# Minibinder variants against a gammaproteobacterial recombinase

The target is a recombinase from Gammaproteobacteria, possibly a single domain of it.

Target sequence: MNKADKARFDALTDQGCIVCRLVLSVWTPPDIHHLRSGVGMGQRSGHERTIPLCHTHHQGQWGIHAMGTRAWEAHFGYSEERLLTITNALLRGEQCEA

Starting minibinder: QSLEELFSELMEARKELIRVRKKRDYSSSLRKLINDTLFFIDEIKEEYKKFKKKGDGGASSKERRHLSNYIKALKAAFDRIMRLIRQQ

Folding the sequences together gives this model.
Amino acid sequence: MNKADKARFDALTDQGCIVCRLVLSVWTPPDIHHLRSGVGMGQRSGHERTIPLCHTHHQGQWGIHAMGTRAWEAHFGYSEERLLTITNALLRGEQCEA
Amino acid sequence: QSLEELFSELMEARKELIRVRKKRDYSSSLRKLINDTLFFIDEIKEEYKKFKKKGDGGASSKERRHLSNYIKALKAAFDRIMRLIRQQ
């Protein structure tokens, strides 16, 4: 909505899917995923609590929406909160990437 | 290169990864990379099957581009694994 949110989403798109990046060291085109932890049913988190996930890991059969957050996190070995922390560190230019 | 050609090439890469995985013990990090890459290939295999089941239609051009880009990324991961294997 505001300029800061658009700048964030553009930067997340440039980062690529955080799962593909961390696990395979490859860039794949992402969607913007609003974290599901800490929010009520039918609601989503604010624009600052977003991570980049490709379709496969976001909405696809193996995505967080299809598997559910707990099963998805167990499967990939990363929590949403940890992925958010890493995503934000990469936006700040910190040494979190390989 | 068409999506169908890319997918065929990815399935050949999948077969090769399975073959090399059985052939010897690798470092834990390389073994994990092989397994994770195979898992992601199997994910896209199922997404491709769903895409083909939808049939033709203009509404799928963005999905076709997504699948093509994803398959190219997985092929790059495969090529990297093969290079790492040759270095051991």

All structures and mutation effects described here are computed predictions, not measurements.

## p.Thr37Ala + p.Phe40Asp + p.Arg80Phe

This variant scores below the starting design and has no reliable binding pose. Phe40, on binder helix 2, rests against target Val19, Cys20, Val23, Leu24, His57 and Phe76, whereas Thr37 and Arg80 only graze the target. Putting a charge into that largely hydrophobic patch is the likeliest cause.

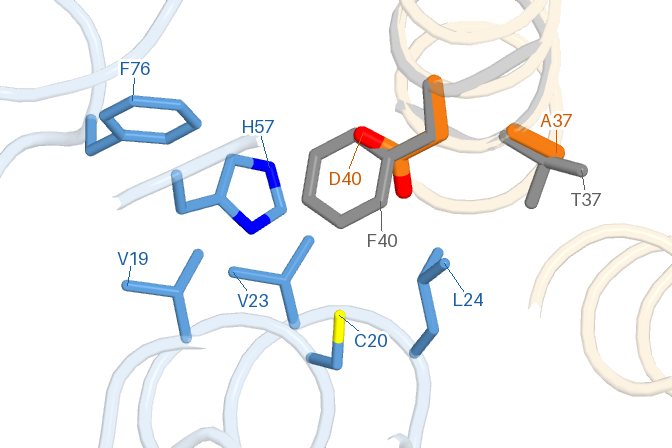
p.Phe40Asp and p.Thr37Ala overlaid on the earlier pose near target Val23, Leu24 and Phe76, with old side chains gray, new ones orange and target residues blue. Throughout, dashed lines are the polar contacts of just the one model drawn; only those that persist from model to model count as bonds in the text.

## p.Ile44Glu + p.Tyr70His + p.Arg80Lys

The predicted effect is positive, and this variant becomes the incumbent. Glu44 hydrogen-bonds to target Thr56, which isoleucine only brushed. On helix 3, His70 keeps tyrosine's contacts with target Cys20, Thr28 and Cys54 but leaves Thr56, while Lys80 bonds to the target's Leu24 backbone. The new polar pairings may explain the gain, although no mutation is isolated.

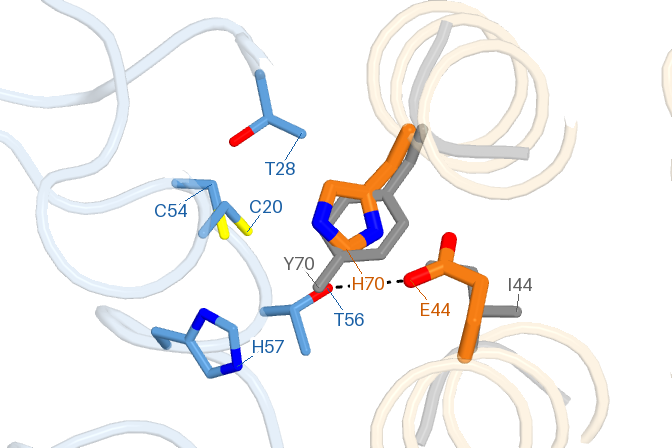
p.Tyr70His and p.Ile44Glu with target Cys20, Thr28, Cys54 and Thr56.

## p.Glu43Phe + p.His70Lys + p.Ala73Met

These mutations are predicted to destabilize the complex severely, leaving its geometry uncertain. Phenylalanine cannot reproduce the hydrogen bond from binder Glu43 to target His57. Lysine also removes the ring beside target Cys54, and methionine may crowd target Val26.

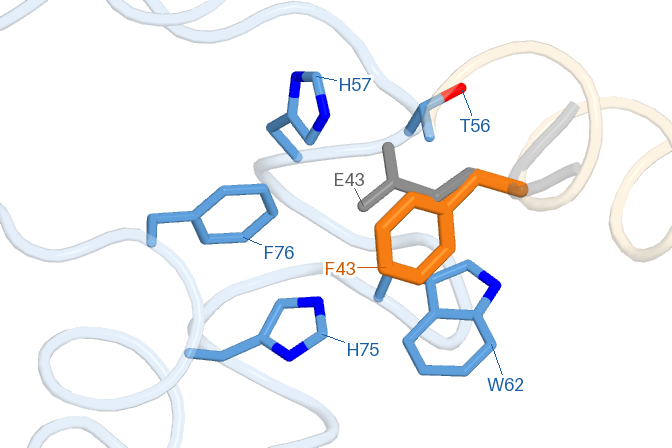
p.Glu43Phe overlaid on the earlier pose near target His57, Trp62 and Phe76.

## p.Phe39Tyr + p.His70Phe + p.Ala73Leu

The variant scores far below the incumbent, with no dependable pose. Each side chain grows at an existing contact: binder position 39 against target His75 and Phe76, 70 against Thr28 and Cys54, and 73 against Val26. Crowding is plausible, though the larger Tyr70 fitted in the starting design.

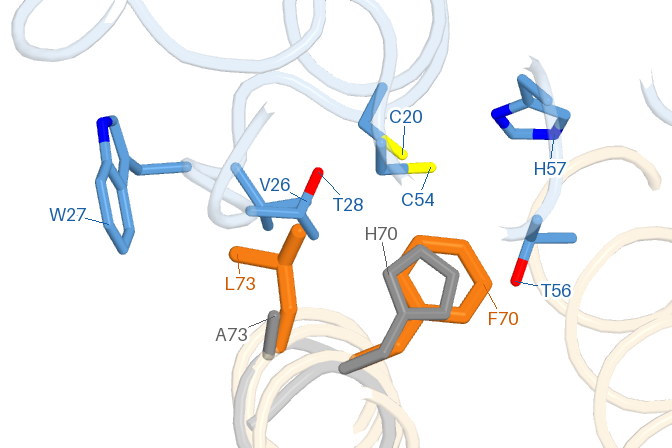
p.His70Phe and p.Ala73Leu overlaid on the earlier pose near target Val26, Thr28 and Cys54.

## p.Phe40Tyr + p.Glu43Arg + p.Lys80Thr

A large predicted loss follows, and the binder cannot be placed reliably. Tyrosine brings a hydroxyl into the hydrophobic patch, arginine reverses the charge facing target His57, and threonine is probably too short to reach the target's Leu24 backbone.

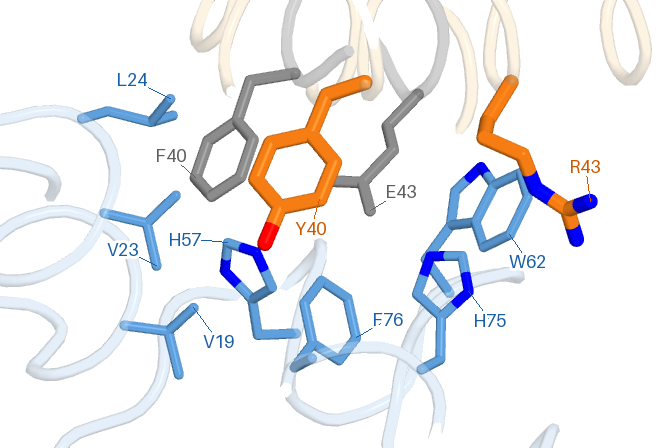
p.Phe40Tyr and p.Glu43Arg with target Val23, Leu24, His57 and Trp62.

## p.His66Arg

This single mutation is predicted to stabilize the complex greatly and is carried forward. On helix 3, His66 only skims target His55; the longer arginine lies against it. Helix 2 also adjusts, with Phe39 gaining target Trp62 and Glu43 gaining Thr56, while Glu46 loses a backbone hydrogen bond to target Gln61. Arginine's reach may help seat both helices.

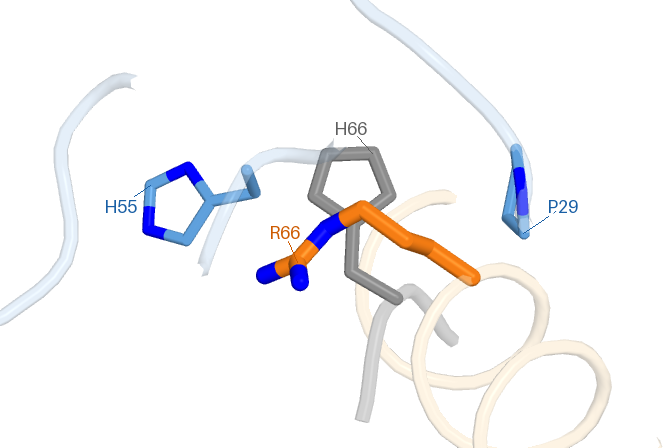
p.His66Arg with target Pro29 and His55.

## p.Asp36Phe + p.Phe40Met + p.Ala73Asp

The predicted effect is strongly negative, and no credible pose emerges. Methionine stays hydrophobic but lacks the flat ring of binder Phe40. Phe36 adds bulk where aspartate met target Val23, and Asp73 puts a charge beside nonpolar target Val26.

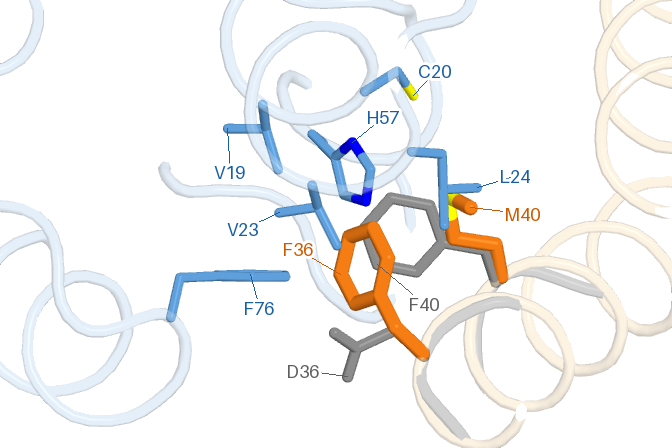
p.Phe40Met and p.Asp36Phe overlaid on the earlier pose near target Val19, Val23 and Leu24.

## p.Phe39Tyr + p.Glu47Ser + p.Arg66Thr

This combination scores far below the incumbent and docks ambiguously. Binder Glu47 leans on target Thr56 and hydrogen-bonds to the Gln61 backbone, and Arg66 reaches target His55. Serine and threonine probably span neither gap. Tyr39 again accompanies a loss, but never appears alone.

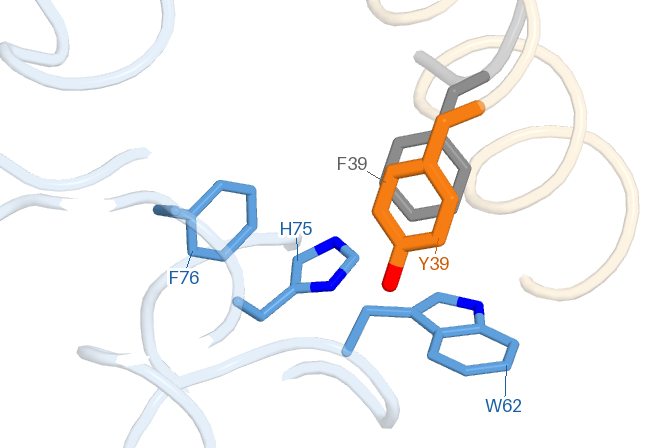
p.Phe39Tyr with target Trp62, His75 and Phe76.

## p.Asp36Ser + p.Glu46Gln + p.Arg66Gln

The predicted loss is large, with the pose unresolved. Binder Asp36 and Glu46, which touch target Val23 and Trp62 respectively, both lose their charge. Replacing Arg66 is a natural suspect, given what it contributed alone.

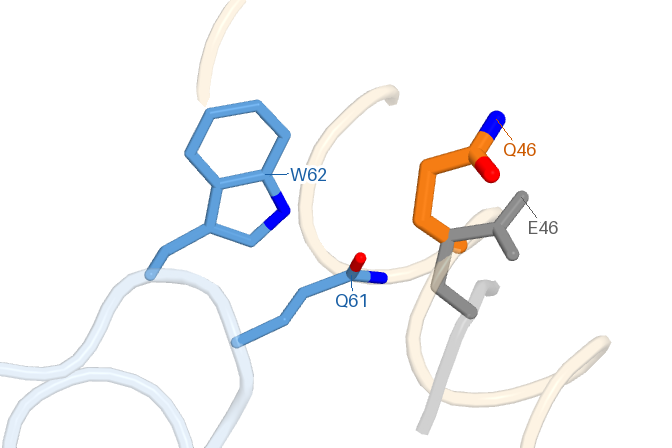
p.Glu46Gln with target Gln61 and Trp62.

## p.Leu33Asn + p.Glu46Asp + p.Lys80Arg

Although it keeps a defined pose, this variant scores far below the incumbent. Asp46 hydrogen-bonds to target Gln61 and Trp62, and Arg80 to the target backbone at Leu24 and Ser25. However, Asn33 gives up leucine's close fit against target Leu24, Phe39 leaves Trp62, and Glu47 shifts from Thr56 to Gly60. The added bonds apparently do not repay the lost packing.

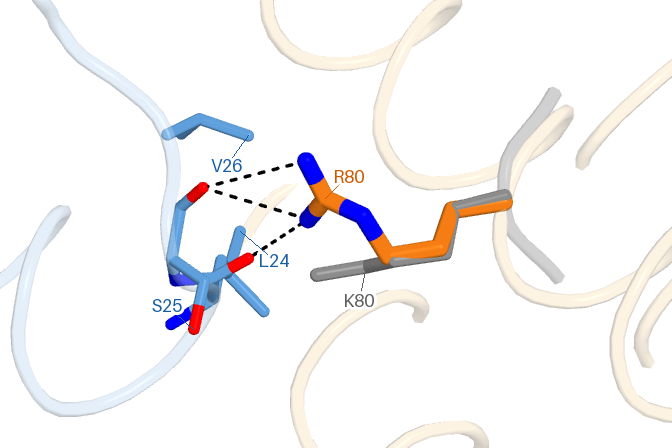
p.Lys80Arg with target Leu24, Ser25 and Val26.

## p.Lys50Ile + p.Arg66Phe + p.His70Ser

Marked destabilization of the complex is predicted. Ile50 moves closer to target Gln61 and Phe66 still meets target His55, but Ser70 abandons Thr28 and Cys54. Contacts along binder helix 2 also rearrange, with Phe39 losing target Trp62. The space vacated by the His70 ring may be the main cost.

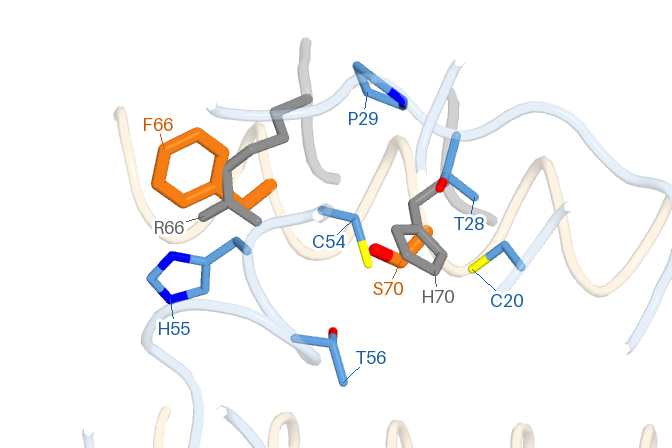
p.His70Ser and p.Arg66Phe with target Thr28, Cys54, His55 and Thr56.

## p.Glu43Asp + p.Glu44Pro + p.Glu47Met

The variant scores far below the incumbent and yields no trustworthy pose. It replaces the binder glutamates that hydrogen-bond to target His57, Thr56 and the Gln61 backbone, respectively. Proline may also distort helix 2.

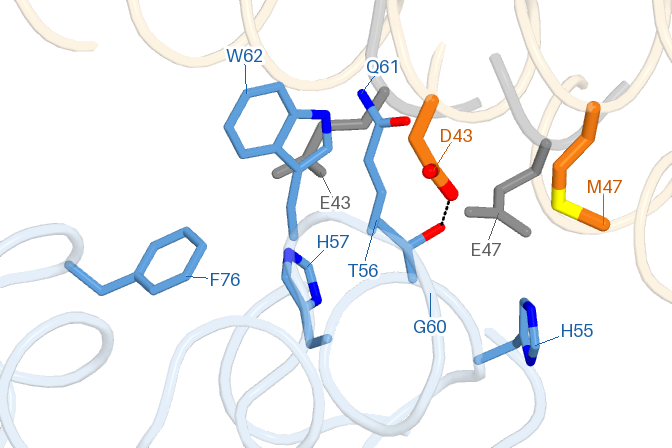
p.Glu43Asp and p.Glu47Met with target Thr56, His57, Gln61 and Trp62.

## p.Phe39Ala + p.Glu47Asn + p.Lys50Met

Here the predicted effect is strongly negative. Ala39 loses the ring's contacts with target Trp62 and His75. Asn47 hydrogen-bonds to target Gln61 and Trp62 but leaves Thr56, as do binder Glu43 and Glu44. Met50, like lysine, hardly reaches Gln61. New bonds from Glu43 to target Trp62 and His75 seem insufficient compensation.

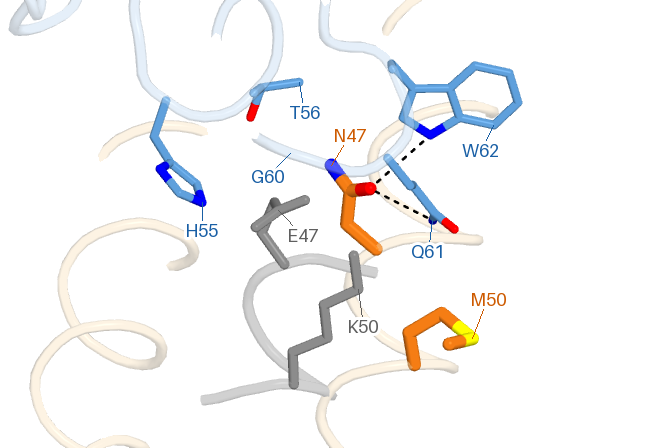
p.Glu47Asn and p.Lys50Met with target Thr56, Gln61 and Trp62.

## p.Thr37Val + p.His70Asn + p.Lys80Gln

These modest substitutions bring a large predicted loss and an undetermined pose. Binder position 37 is marginal, so the likelier causes are removing the ring beside target Thr28 and Cys54, or the charged amine that bonds to the target's Leu24 backbone.

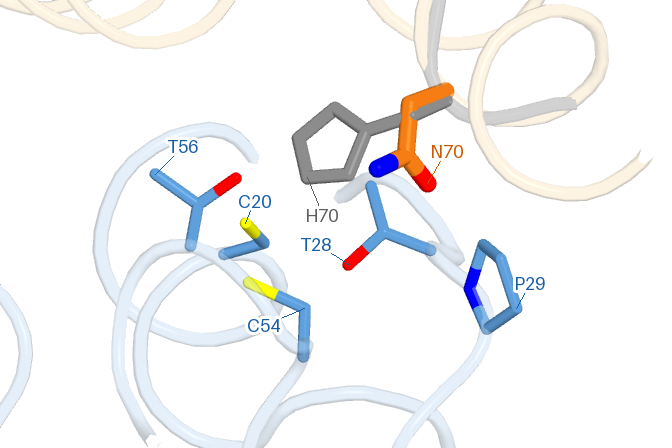
p.His70Asn overlaid on the earlier pose near target Thr28 and Cys54.

## p.Glu44Ile + p.Ala73Pro + p.Ala77Ile

Far below the incumbent, this variant has no convincing placement. Isoleucine cannot hydrogen-bond to target Thr56, although the starting design docked with it. Pro73 may kink helix 3 beside target Val26, and Ile77 may be too bulky near target Leu24.

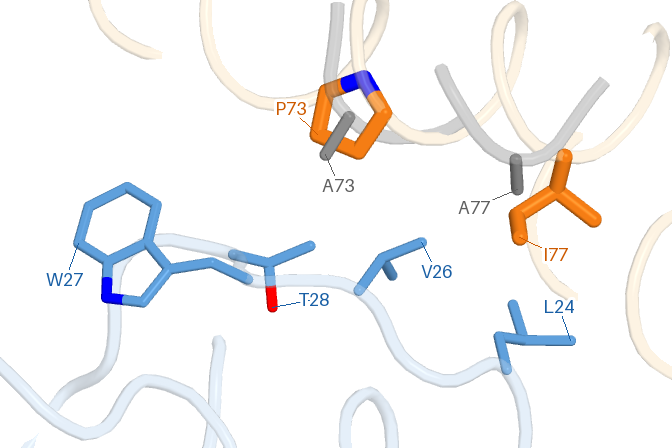
p.Ala73Pro and p.Ala77Ile with target Leu24 and Val26.

## p.Glu44His

Alone, this mutation is predicted to destabilize the complex sharply, and the pose becomes unreliable. It removes the binder carboxylate that bonds to target Thr56. Since Ile44 supported a pose without that bond, poor accommodation of the histidine ring may contribute too.

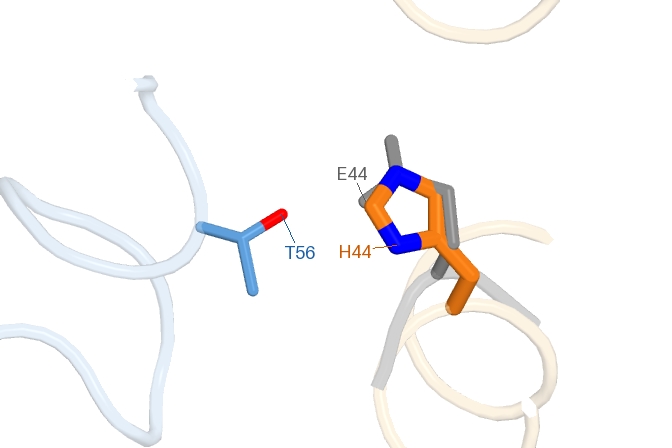
p.Glu44His with target Thr56.

## p.Glu46Val + p.Asn69Leu + p.Ala76Glu

A predicted gain makes this the new incumbent. Val46 contacts target Gln61 as well as Trp62, and Leu69 offers target Pro29 a nonpolar partner in place of asparagine. Binder position 76 makes no persistent contact either way. Ala77 now settles against target Leu24, and Lys80 bonds to the Ser25 backbone. Better hydrophobic matching is plausible, but the credit cannot be divided.

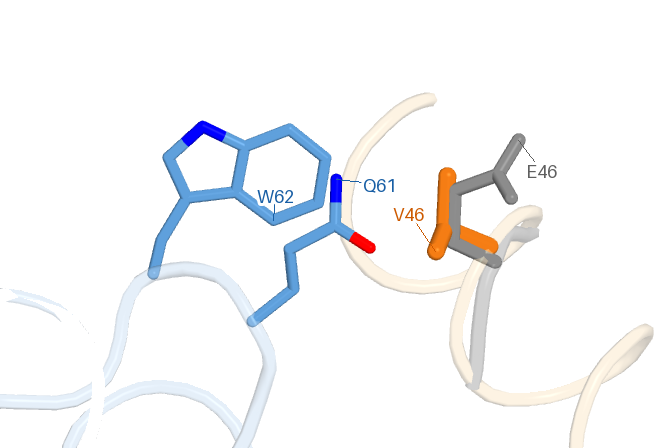
p.Glu46Val with target Gln61 and Trp62.

## p.Glu43Asp

The variant scores below the incumbent. Asp43 still touches target Thr56 and Trp62 but loses the hydrogen bond to His57, and binder Val46 slips off Trp62. With the charge unchanged, the missing methylene points to reach as the requirement.

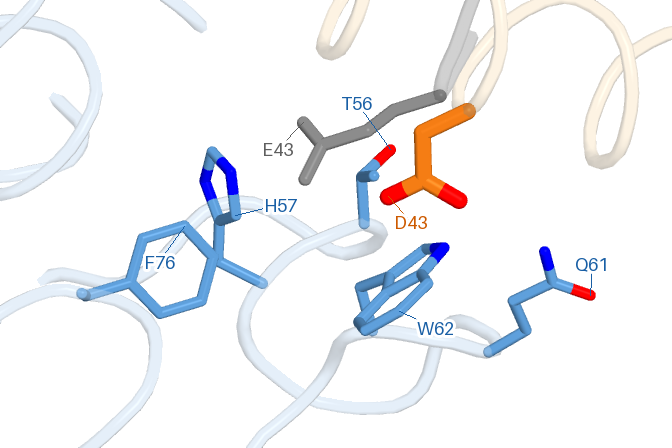
p.Glu43Asp with target Thr56, His57 and Trp62.

## The final design and the target's preferences

The best design carries p.Ile44Glu + p.Glu46Val + p.His66Arg + p.Asn69Leu + p.Tyr70His + p.Ala76Glu + p.Arg80Lys. It scores far above the start, with a confidently predicted interface.

Final minibinder: QSLEELFSELMEARKELIRVRKKRDYSSSLRKLINDTLFFIDEEKVEYKKFKKKGDGGASSKERRRLSLHIKALKEAFDKIMRLIRQQ

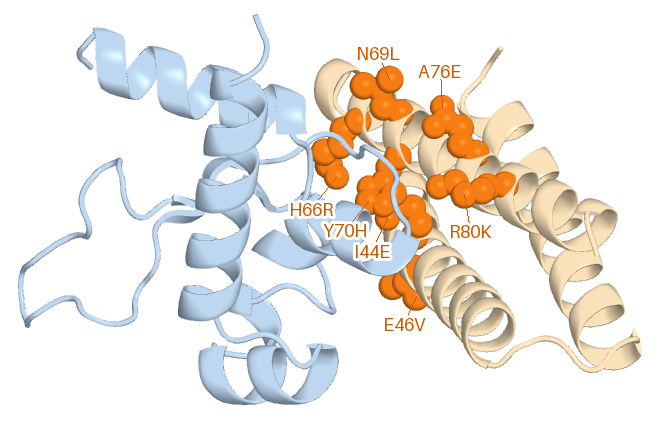
The final complex, with the target pale blue, the binder pale orange and side chains that differ from the start as orange spheres.

On binder helix 2, the predictions favor Phe40 in the hydrophobic patch around target Val23, Leu24 and Phe76, flanked by Leu33 on Leu24 and Phe39 on Trp62 and His75. Val46 suits the Trp62 edge. Glutamates at 43, 44 and 47 supply hydrogen bonds to target His57, Thr56 and the Gln61 backbone.

On helix 3, they favor Arg66 against target His55, Leu69 against Pro29, and His70 against Thr28 and Cys54. Small alanines at 73 and 77 fit beside target Val26 and Leu24, and Lys80 reaches the nearby backbone.

Single mutations support Glu43, Glu44 and Arg66; the other preferences rest on combined changes. The predictions argue against shortening the glutamates, removing rings at 39, 40 or 70, placing bulk or charge at 73, introducing helical prolines, and trading hydrophobic packing for extra hydrogen bonds.